Antibody mutations at the surface of the RelE toxin

Our target is the addiction module toxin RelE from Candidatus Sungbacteria.

Target sequence: MPARKIEWIEYSSKYTRSFRKLPRGIQEKAREREYIFMADAFDPRLKTHKLHGIFQGYWGYSVDNKYRVIFRFLNGSDALFFDIGLHPIYGGSE

Starting antibody Fv, with heavy chain (HC) and light chain (LC) each numbered sequentially: VH: QVQLQQPGAELVKPGASVKLSCKASGYTFTKHPIHWVKQRPGHGLEWIGEIFLSSGSPNYNEKIQKKATLTADKSSSTAFMQLSSLTSEDSAVYYCAREDLLILDVVWGAGTTVTVSS VL: DILLTQSPAILSVSPGERVSFSCRASQSIDQNLHWYQQRTNGSPRLLIKYASELESGIPSRFSGSGSGTDFTLSINSVESEDIANYYCQQTASLTITFGSGTKLEIK

Backbone model:
Amino acid sequence: MPARKIEWIEYSSKYTRSFRKLPRGIQEKAREREYIFMADAFDPRLKTHKLHGIFQGYWGYSVDNKYRVIFRFLNGSDALFFDIGLHPIYGGSE
Amino acid sequence: QVQLQQPGAELVKPGASVKLSCKASGYTFTKHPIHWVKQRPGHGLEWIGEIFLSSGSPNYNEKIQKKATLTADKSSSTAFMQLSSLTSEDSAVYYCAREDLLILDVVWGAGTTVTVSS
Amino acid sequence: DILLTQSPAILSVSPGERVSFSCRASQSIDQNLHWYQQRTNGSPRLLIKYASELESGIPSRFSGSGSGTDFTLSINSVESEDIANYYCQQTASLTITFGSGTKLEIK
Repeated sequence: MPARKIEWIEYSSKYTRSFRKLPRGIQEKAREREYIFMADAFDPRLKTHKLHGIFQGYWGYSVDNKYRVIFRFLNGSDALFFDIGLHPIYGGSE
Repeated sequence: QVQLQQPGAELVKPGASVKLSCKASGYTFTKHPIHWVKQRPGHGLEWIGEIFLSSGSPNYNEKIQKKATLTADKSSSTAFMQLSSLTSEDSAVYYCAREDLLILDVVWGAGTTVTVSS
Repeated sequence: DILLTQSPAILSVSPGERVSFSCRASQSIDQNLHWYQQRTNGSPRLLIKYASELESGIPSRFSGSGSGTDFTLSINSVESEDIANYYCQQTASLTITFGSGTKLEIK
């Protein structure tokens, strides 16, 4: 499958707020995963998948086994990061 | 001294389109998104969508019928919302609001009153 | 959809009294609840963000509390300038929604 390259990421204010509250180690891992995401949004390490329920139309990818990013694709090769946090806060909308 | 300037009123006929402007000043236009909100007389507030000014990408409310197209002109620091196929239910006050992505505050324009009448 | 229910529709109080506004969410929104003031013929004005954080420039008589589904905005000593409609707003989901509002009147 061809890579889905992401050239620009827009961040919501909710993402920015949630990111600031993350443990430093998770912040560092999130930045590493963002680099992987920009090279290919569907890289197998991310476990990128569609979300459902109140997040219908959005996607999730894993930072680690506990933390996830909620995002959507924008026009062209851009993405919007909506939120980041622990898996349980997304209520099984996967 | 962040300010968002909106025209006070627009009178339009049913079926027509109108393009509402929101001129920003007092901050770096491209760093912060602009939201658009509708308020019909005697009703609450309805979020229409936002536009991210660095990329120019809009993000719309998917739970309402699409009437709006969000654009911007970086050179004039102006955001636009075009409303199409107007009906009487589109008569409302339309606000623009700038959300600061770093300090998380919000500044609102004074709103544009759109009246759709024959 | 996340529904925000505000009650009561109208609050009537005397100057100097404490008043509380209620907002209930149809499902848990954690602390993703914000409060706005809108005076007659005015624009909405952010008062409280993320349930309890006072916006810069807002008088300290305003406070917010709550998490999950039940949220409260309080004014500890109402002044005449506080006559307005008050709206709660949630940002937990992709679609931002507002409550129907509570009107504050001064007797």

Every structure and every effect on binding described here comes from computation, not from experiment.

We begin with HC L101V, in CDR-H3. Against the target, this form is predicted to perform better than the starting design, our first reference. HC Leu101 rested against the target's Ser12 and Ser13. The shorter valine keeps only Ser13, while LC Ile2 picks up a contact with the target's Ile54. That new hydrophobic pairing may account for the gain. The variant becomes the reference, and we change reference only when a trial improves on it.

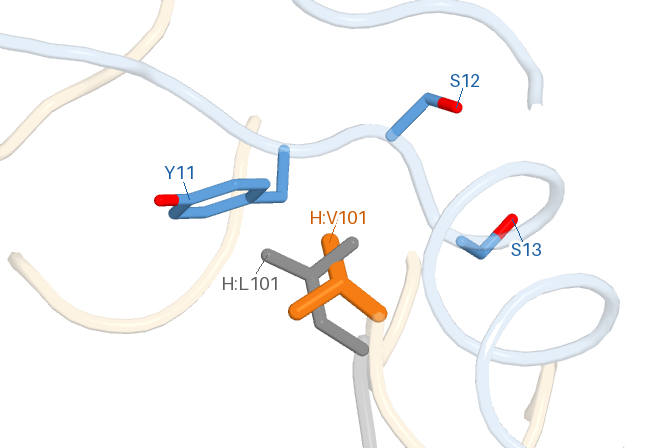
HC L101V beside the target's Tyr11, Ser12 and Ser13, with the old side chain in gray, the new one in orange and target residues in blue. Each close-up shows one of several predicted models, with close polar atoms joined by dashes; the text counts only contacts that most of the models share.

Next is HC S54K, in CDR-H2. Its predicted effect on binding, judged against the reference, is neutral. The serine hydrogen-bonded to the target's Trp8 and Glu10; lysine gives up those bonds but still lies against Trp8. LC Ser93 also loses touch with the target's Ile54. These contacts seem dispensable, and we keep the serine.

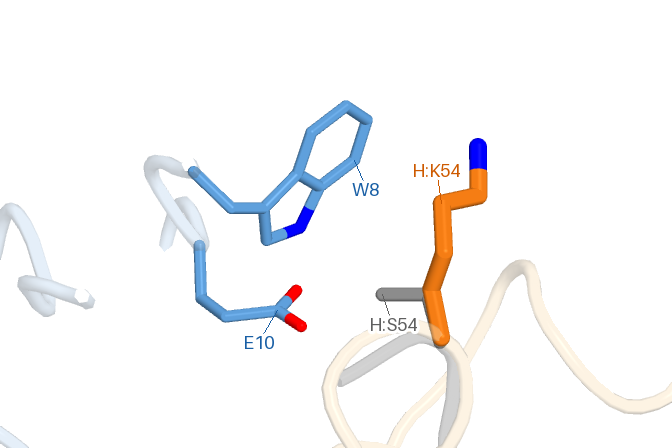
HC S54K with the target's Trp8 and Glu10.

Now we evaluate its neighbor, with HC S55F. This binder is predicted to bind far more weakly than the reference. HC Ser55 held the target's Glu10 through both side chain and backbone. Phenylalanine instead lies across the target's Glu10, Ser12 and Leu80 and makes a backbone bond with Ser13, but in a different pose. A large ring with no hydroxyl apparently cannot stand in for serine in the original arrangement.

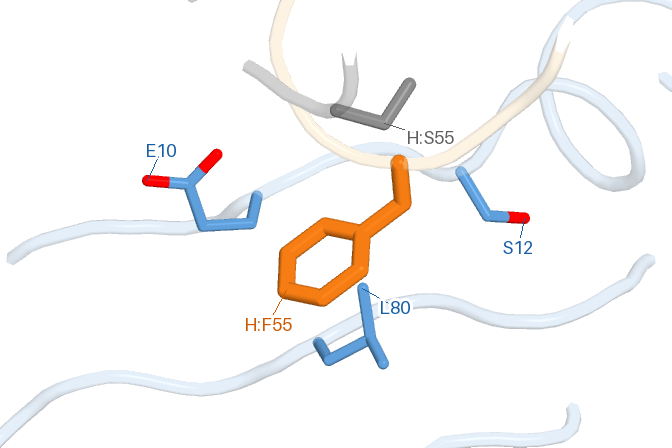
HC S55F with the target's Glu10, Ser12 and Leu80, the old binder superimposed on the new pose.

What HC N59R produces in the model is much weaker binding. This CDR-H2 asparagine hydrogen-bonded to the target's Arg72. With arginine there is no reliable placement of the antibody, so we have no new contacts to read. A long, positive side chain facing another arginine is a plausible cause.

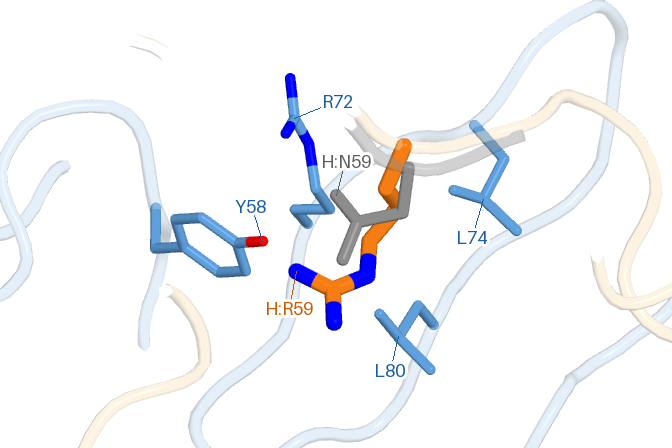
HC N59R overlaid on the earlier pose, with the target's Tyr58, Arg72, Leu74 and Leu80.

Back in CDR-H3, the HC D100P form is predicted to perform far worse than the reference. The aspartate only grazed the target's Ser13, yet the proline variant finds no dependable pose. Proline restricts the backbone and removes a charge, and either change could disturb the loop.

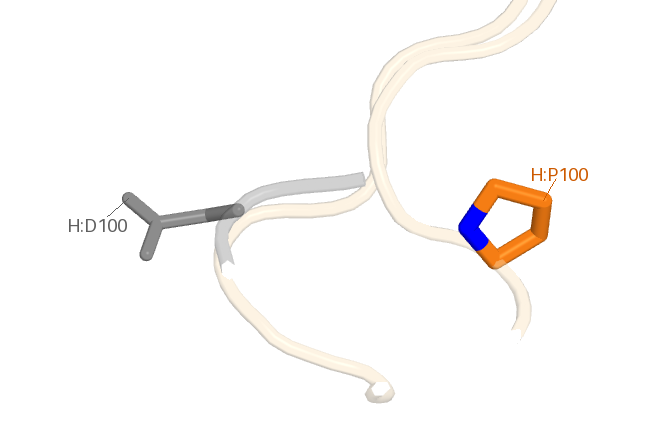
HC D100P overlaid on the earlier pose, with no target residue near enough to draw.

The computed effect of HC F52Y, in CDR-H2, is neutral. Tyrosine covers the target's Glu10 and Leu80 just as phenylalanine did. Elsewhere, HC Ser54 and HC Ser57 lose their hydrogen bonds to the target's Glu10 and Asp78, and HC Glu62 its salt bridge to the target's Arg72. The ring seems to matter more than those links. Phenylalanine stays.

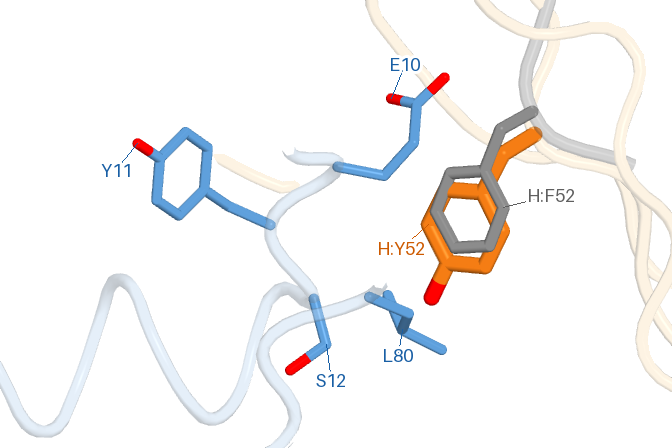
HC F52Y with the target's Glu10, Tyr11, Ser12 and Leu80.

We turn to HC S55V. This binder is expected to bind more weakly than the reference. Valine leaves the target's Glu10 and sits against Asp78. The HC Ser57 and HC Glu62 links we just discussed go too, as does the bond from the LC Thr91 backbone to the target's Lys14. Valine and phenylalanine both forfeit the hydrogen bonds to Glu10, which suggests that this position favors a small, polar residue.

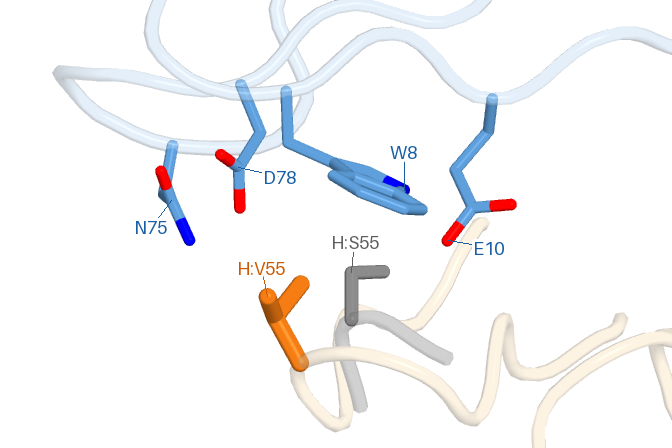
HC S55V with the target's Trp8, Glu10, Asn75 and Asp78.

Along the same loop, HC S57R produces much weaker predicted binding. The serine nestled against the target's Leu74 and hydrogen-bonded to Asp78. You might expect arginine to pair with that aspartate, but the model cannot settle on a pose. There may simply be too little room.

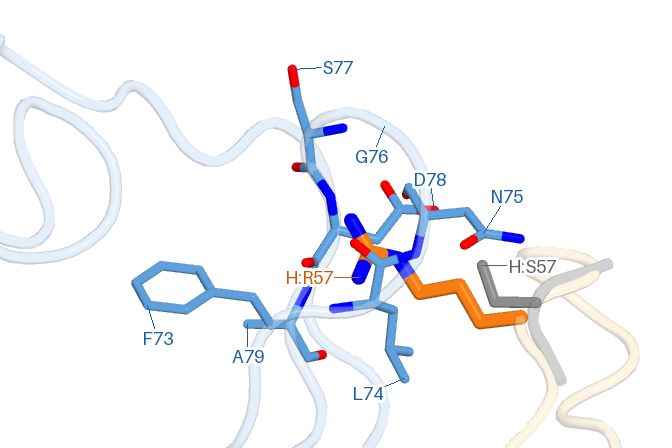
HC S57R overlaid on the earlier pose, with the target's stretch from Phe73 to Ala79.

The HC E99D form, in CDR-H3, is predicted to perform far worse than the reference. Glutamate hydrogen-bonded to the target's Ser13, and with aspartate the placement of the antibody becomes uncertain. The charge is unchanged and the side chain is one carbon shorter, so reach is the likely issue.

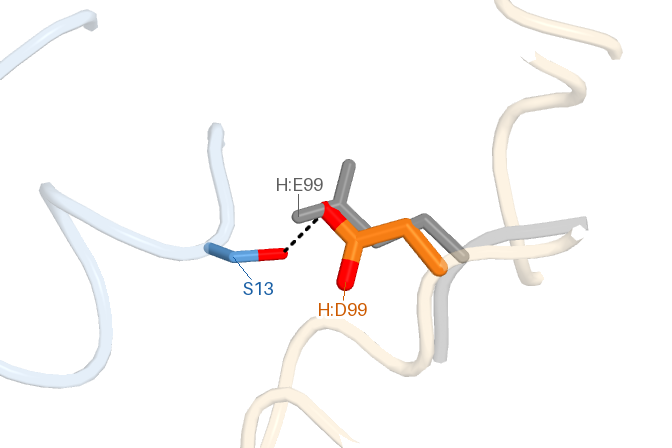
HC E99D with the target's Ser13.

Next door, the modelled effect of HC D100E is a large reduction in binding. Aspartate brushed the target's Ser13, and glutamate holds no consistent contact. LC Thr91 and LC Ser93 also let go of the target's Lys14 and Ile54. Since both proline and glutamate fare badly, I would infer that the exact geometry of aspartate helps shape CDR-H3.

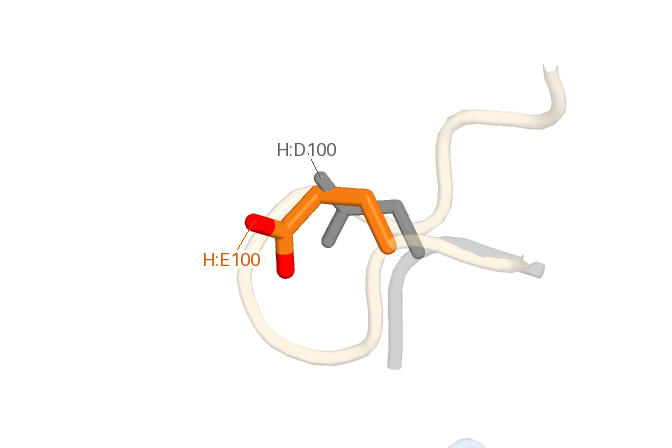
HC D100E, with no target residue within drawing range.

Now consider HC P58M, in CDR-H2. This binder is predicted to bind far more weakly than the reference. Both residues only skim the target's Leu74 and Asn75, and LC Asn32 even gains a contact with the target's Lys14. The contacts do not explain the loss; perhaps the loop needs proline's stiffness.

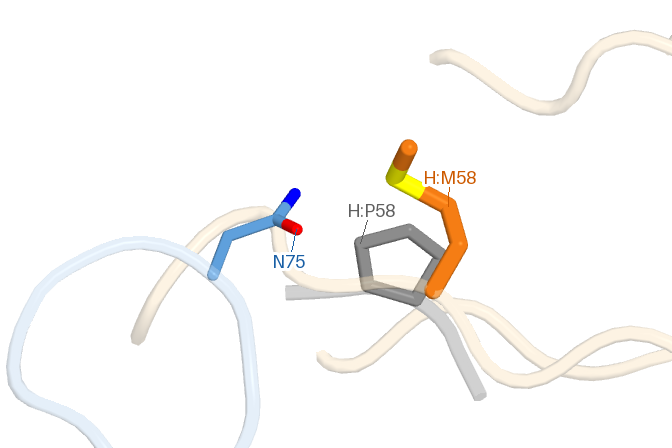
HC P58M with the target's Asn75.

What HC L104G produces, according to the prediction, is tighter binding. In the reference, this CDR-H3 leucine makes only glancing contact with the target's Ser13, and glycine does the same. The contacts offer no explanation, though shedding bulk or freeing the backbone could help the loop settle. This variant, with HC Val101 and HC Gly104, becomes the reference.

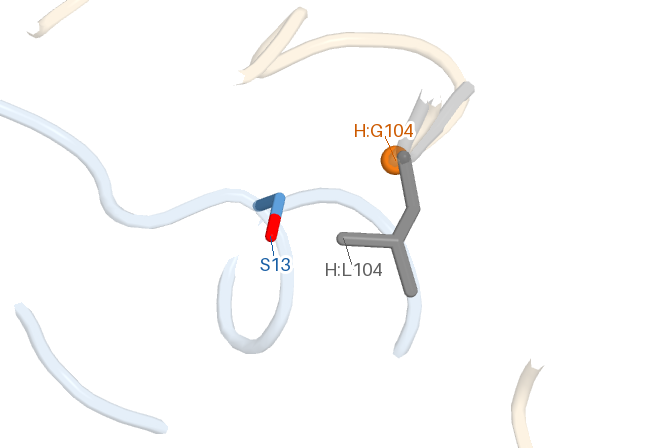
HC L104G with the target's Ser13.

Over in CDR-L3, the LC S93R form is predicted to perform worse than the reference. Serine sat against the target's Ile54, whereas arginine hardly reaches Ile54 or Phe82, and the LC Thr91 backbone loses its bond to the target's Lys14. A long, charged side chain seems poorly suited to this hydrophobic patch.

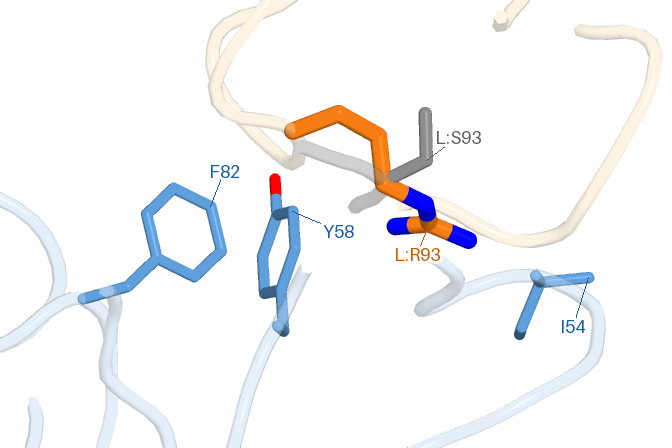
LC S93R with the target's Ile54, Tyr58 and Phe82.

The predicted effect of HC E50W, in CDR-H2, is a steep reduction in binding. The glutamate lay just within reach of the target's Leu80, and the tryptophan variant has no trustworthy pose. Its large ring may crowd the interface, and it also removes a negative charge from a loop that faces the target's Arg72.

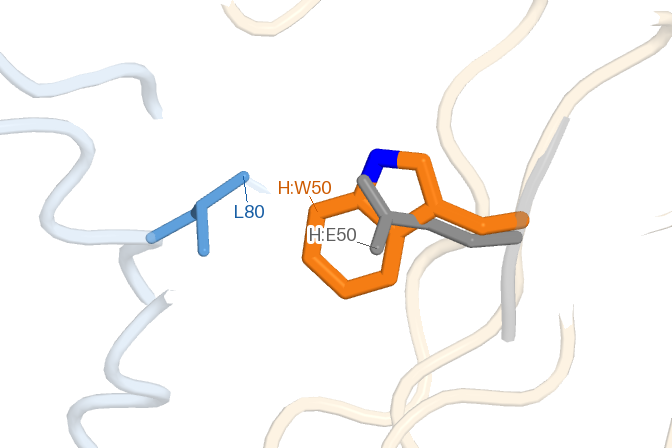
HC E50W overlaid on the earlier pose, with the target's Leu80.

We now evaluate HC V101L, which restores the original leucine. This binder is predicted to bind more strongly than the reference. Valine was only loosely touching the target's Tyr11, Ser12, Ser13 and Thr16. Leucine leans on the target's Glu10 and forms a backbone-to-backbone hydrogen bond with Ser13, and the pose shifts. HC Phe52 leaves the target's Glu10 and gains Leu74, HC Ser54 leaves Trp8, HC Ser55 meets Asn75, and HC Glu50 forms a salt bridge with Arg72.

So valine is preferred alongside HC Leu104, but leucine alongside HC Gly104. Perhaps the glycine gives the loop room to seat the longer side chain. We carry this variant forward as the reference.

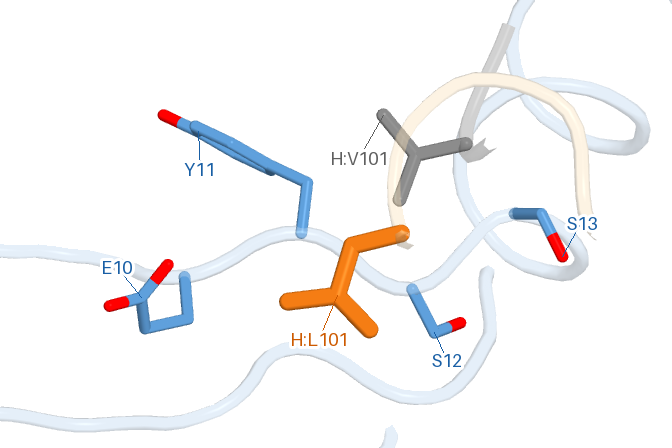
HC V101L with the target's Glu10, Tyr11, Ser12 and Ser13.

What LC L94I produces in CDR-L3 is much weaker predicted binding. Leucine fitted against the target's Gly57, Tyr58 and Arg72; isoleucine retains only Tyr58. The pose moves, with CDR-H2 returning to the target's Trp8 and Glu10 and giving up its new contacts with Arg72, Leu74 and Asn75. The two side chains are isomers, so the position of the branch appears to be what counts.

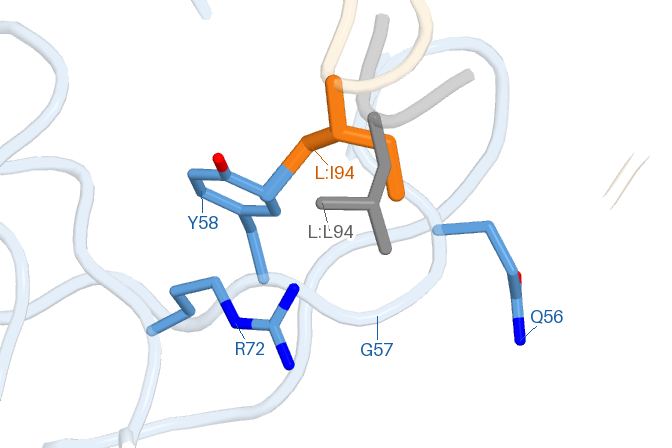
LC L94I with the target's Gln56, Gly57, Tyr58 and Arg72.

The HC S57V form is predicted to perform far worse than the reference. In the current pose, serine lies against the target's Leu74 and Asn75 and hydrogen-bonds to the Asn75 backbone. Valine merely grazes Leu74. HC Ser55 and HC Gly56 lose Asn75, and the HC Glu50 salt bridge breaks, although HC Asn59 gains a hydrogen bond to the target's Arg72. Taken with the arginine trial, this suggests a tight spot suited to a small hydroxyl side chain.

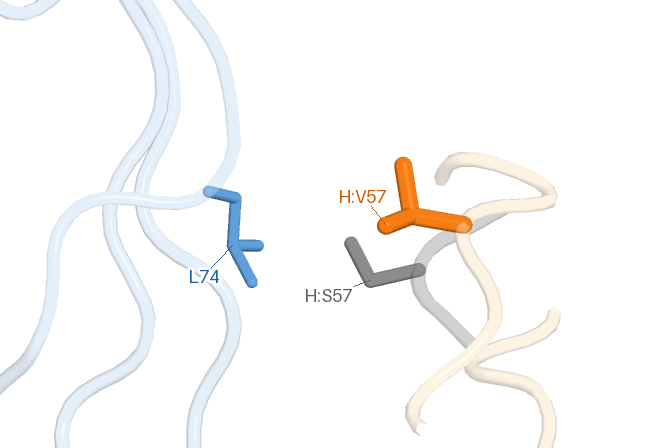
HC S57V with the target's Leu74, the old binder superimposed on the new pose.

The computed effect of LC Y50P, in CDR-L2, is a large reduction in binding. Tyrosine stretched along the target's helix over Ser13, Lys14 and Arg17, hydrogen-bonding to Ser13 and the Lys14 backbone. Proline touches only Arg17. Again the pose shifts, and CDR-H2 slides back toward the target's Trp8 and Glu10. The ring and its hydroxyl probably help hold the whole antibody in position.

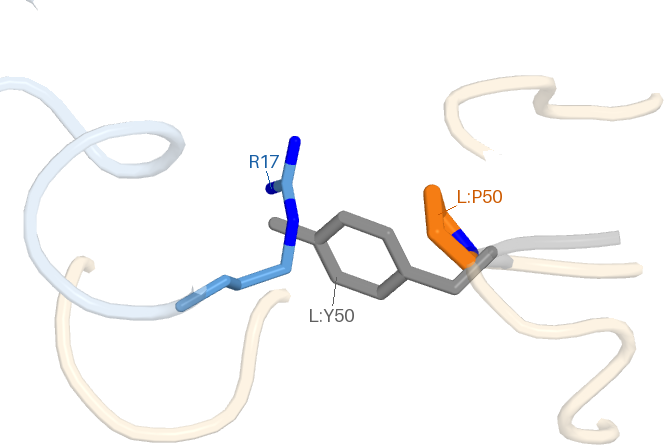
LC Y50P with the target's Arg17, the old binder superimposed on the new pose.

The best design overall is therefore the one from the HC V101L trial. Because that undoes our first mutation, it differs from the start by HC L104G alone. It is predicted to bind far better than the starting antibody, and its modelled interface is a confident one.

Final design: VH: QVQLQQPGAELVKPGASVKLSCKASGYTFTKHPIHWVKQRPGHGLEWIGEIFLSSGSPNYNEKIQKKATLTADKSSSTAFMQLSSLTSEDSAVYYCAREDLLIGDVVWGAGTTVTVSS VL: DILLTQSPAILSVSPGERVSFSCRASQSIDQNLHWYQQRTNGSPRLLIKYASELESGIPSRFSGSGSGTDFTLSINSVESEDIANYYCQQTASLTITFGSGTKLEIK

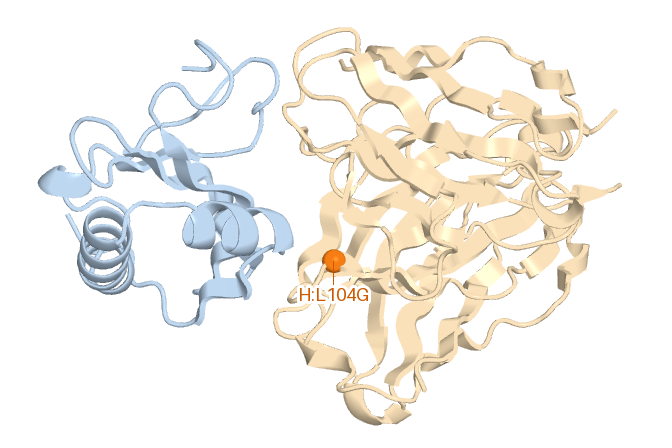
The whole final complex, with the target in pale blue, the binder in pale orange and the position that differs from the start as orange spheres.

So what does this target want from a binder? Along its helix at Ser13, Lys14 and Arg17, the predictions favor an aromatic ring that can hydrogen-bond, as LC Tyr50 does. Acidic partners accompany it, LC Asp30 for Lys14 and LC Glu53 for Arg17, though neither was varied. At the target's Gly57, Tyr58 and Arg72, the favored shape is that of LC Leu94, with the acidic HC Glu50 pairing with Arg72. The target's Leu74 and Leu80 take an aromatic ring at HC position 52, while its Asn75 and Asp78 suit small serines at HC positions 55 and 57.

In CDR-H3, the predictions favor HC Leu101 against the target's Glu10 and Ser13, together with HC Gly104, and they favor leaving HC Glu99, HC Asp100 and the CDR-H2 residue HC Pro58 alone. They argue against arginine at HC positions 57 and 59 or LC position 93, and against bulky rings at HC positions 50 and 55. They also warn against assuming that a conservative swap is safe, since one carbon more or less, or a moved branch, can sharply weaken predicted binding.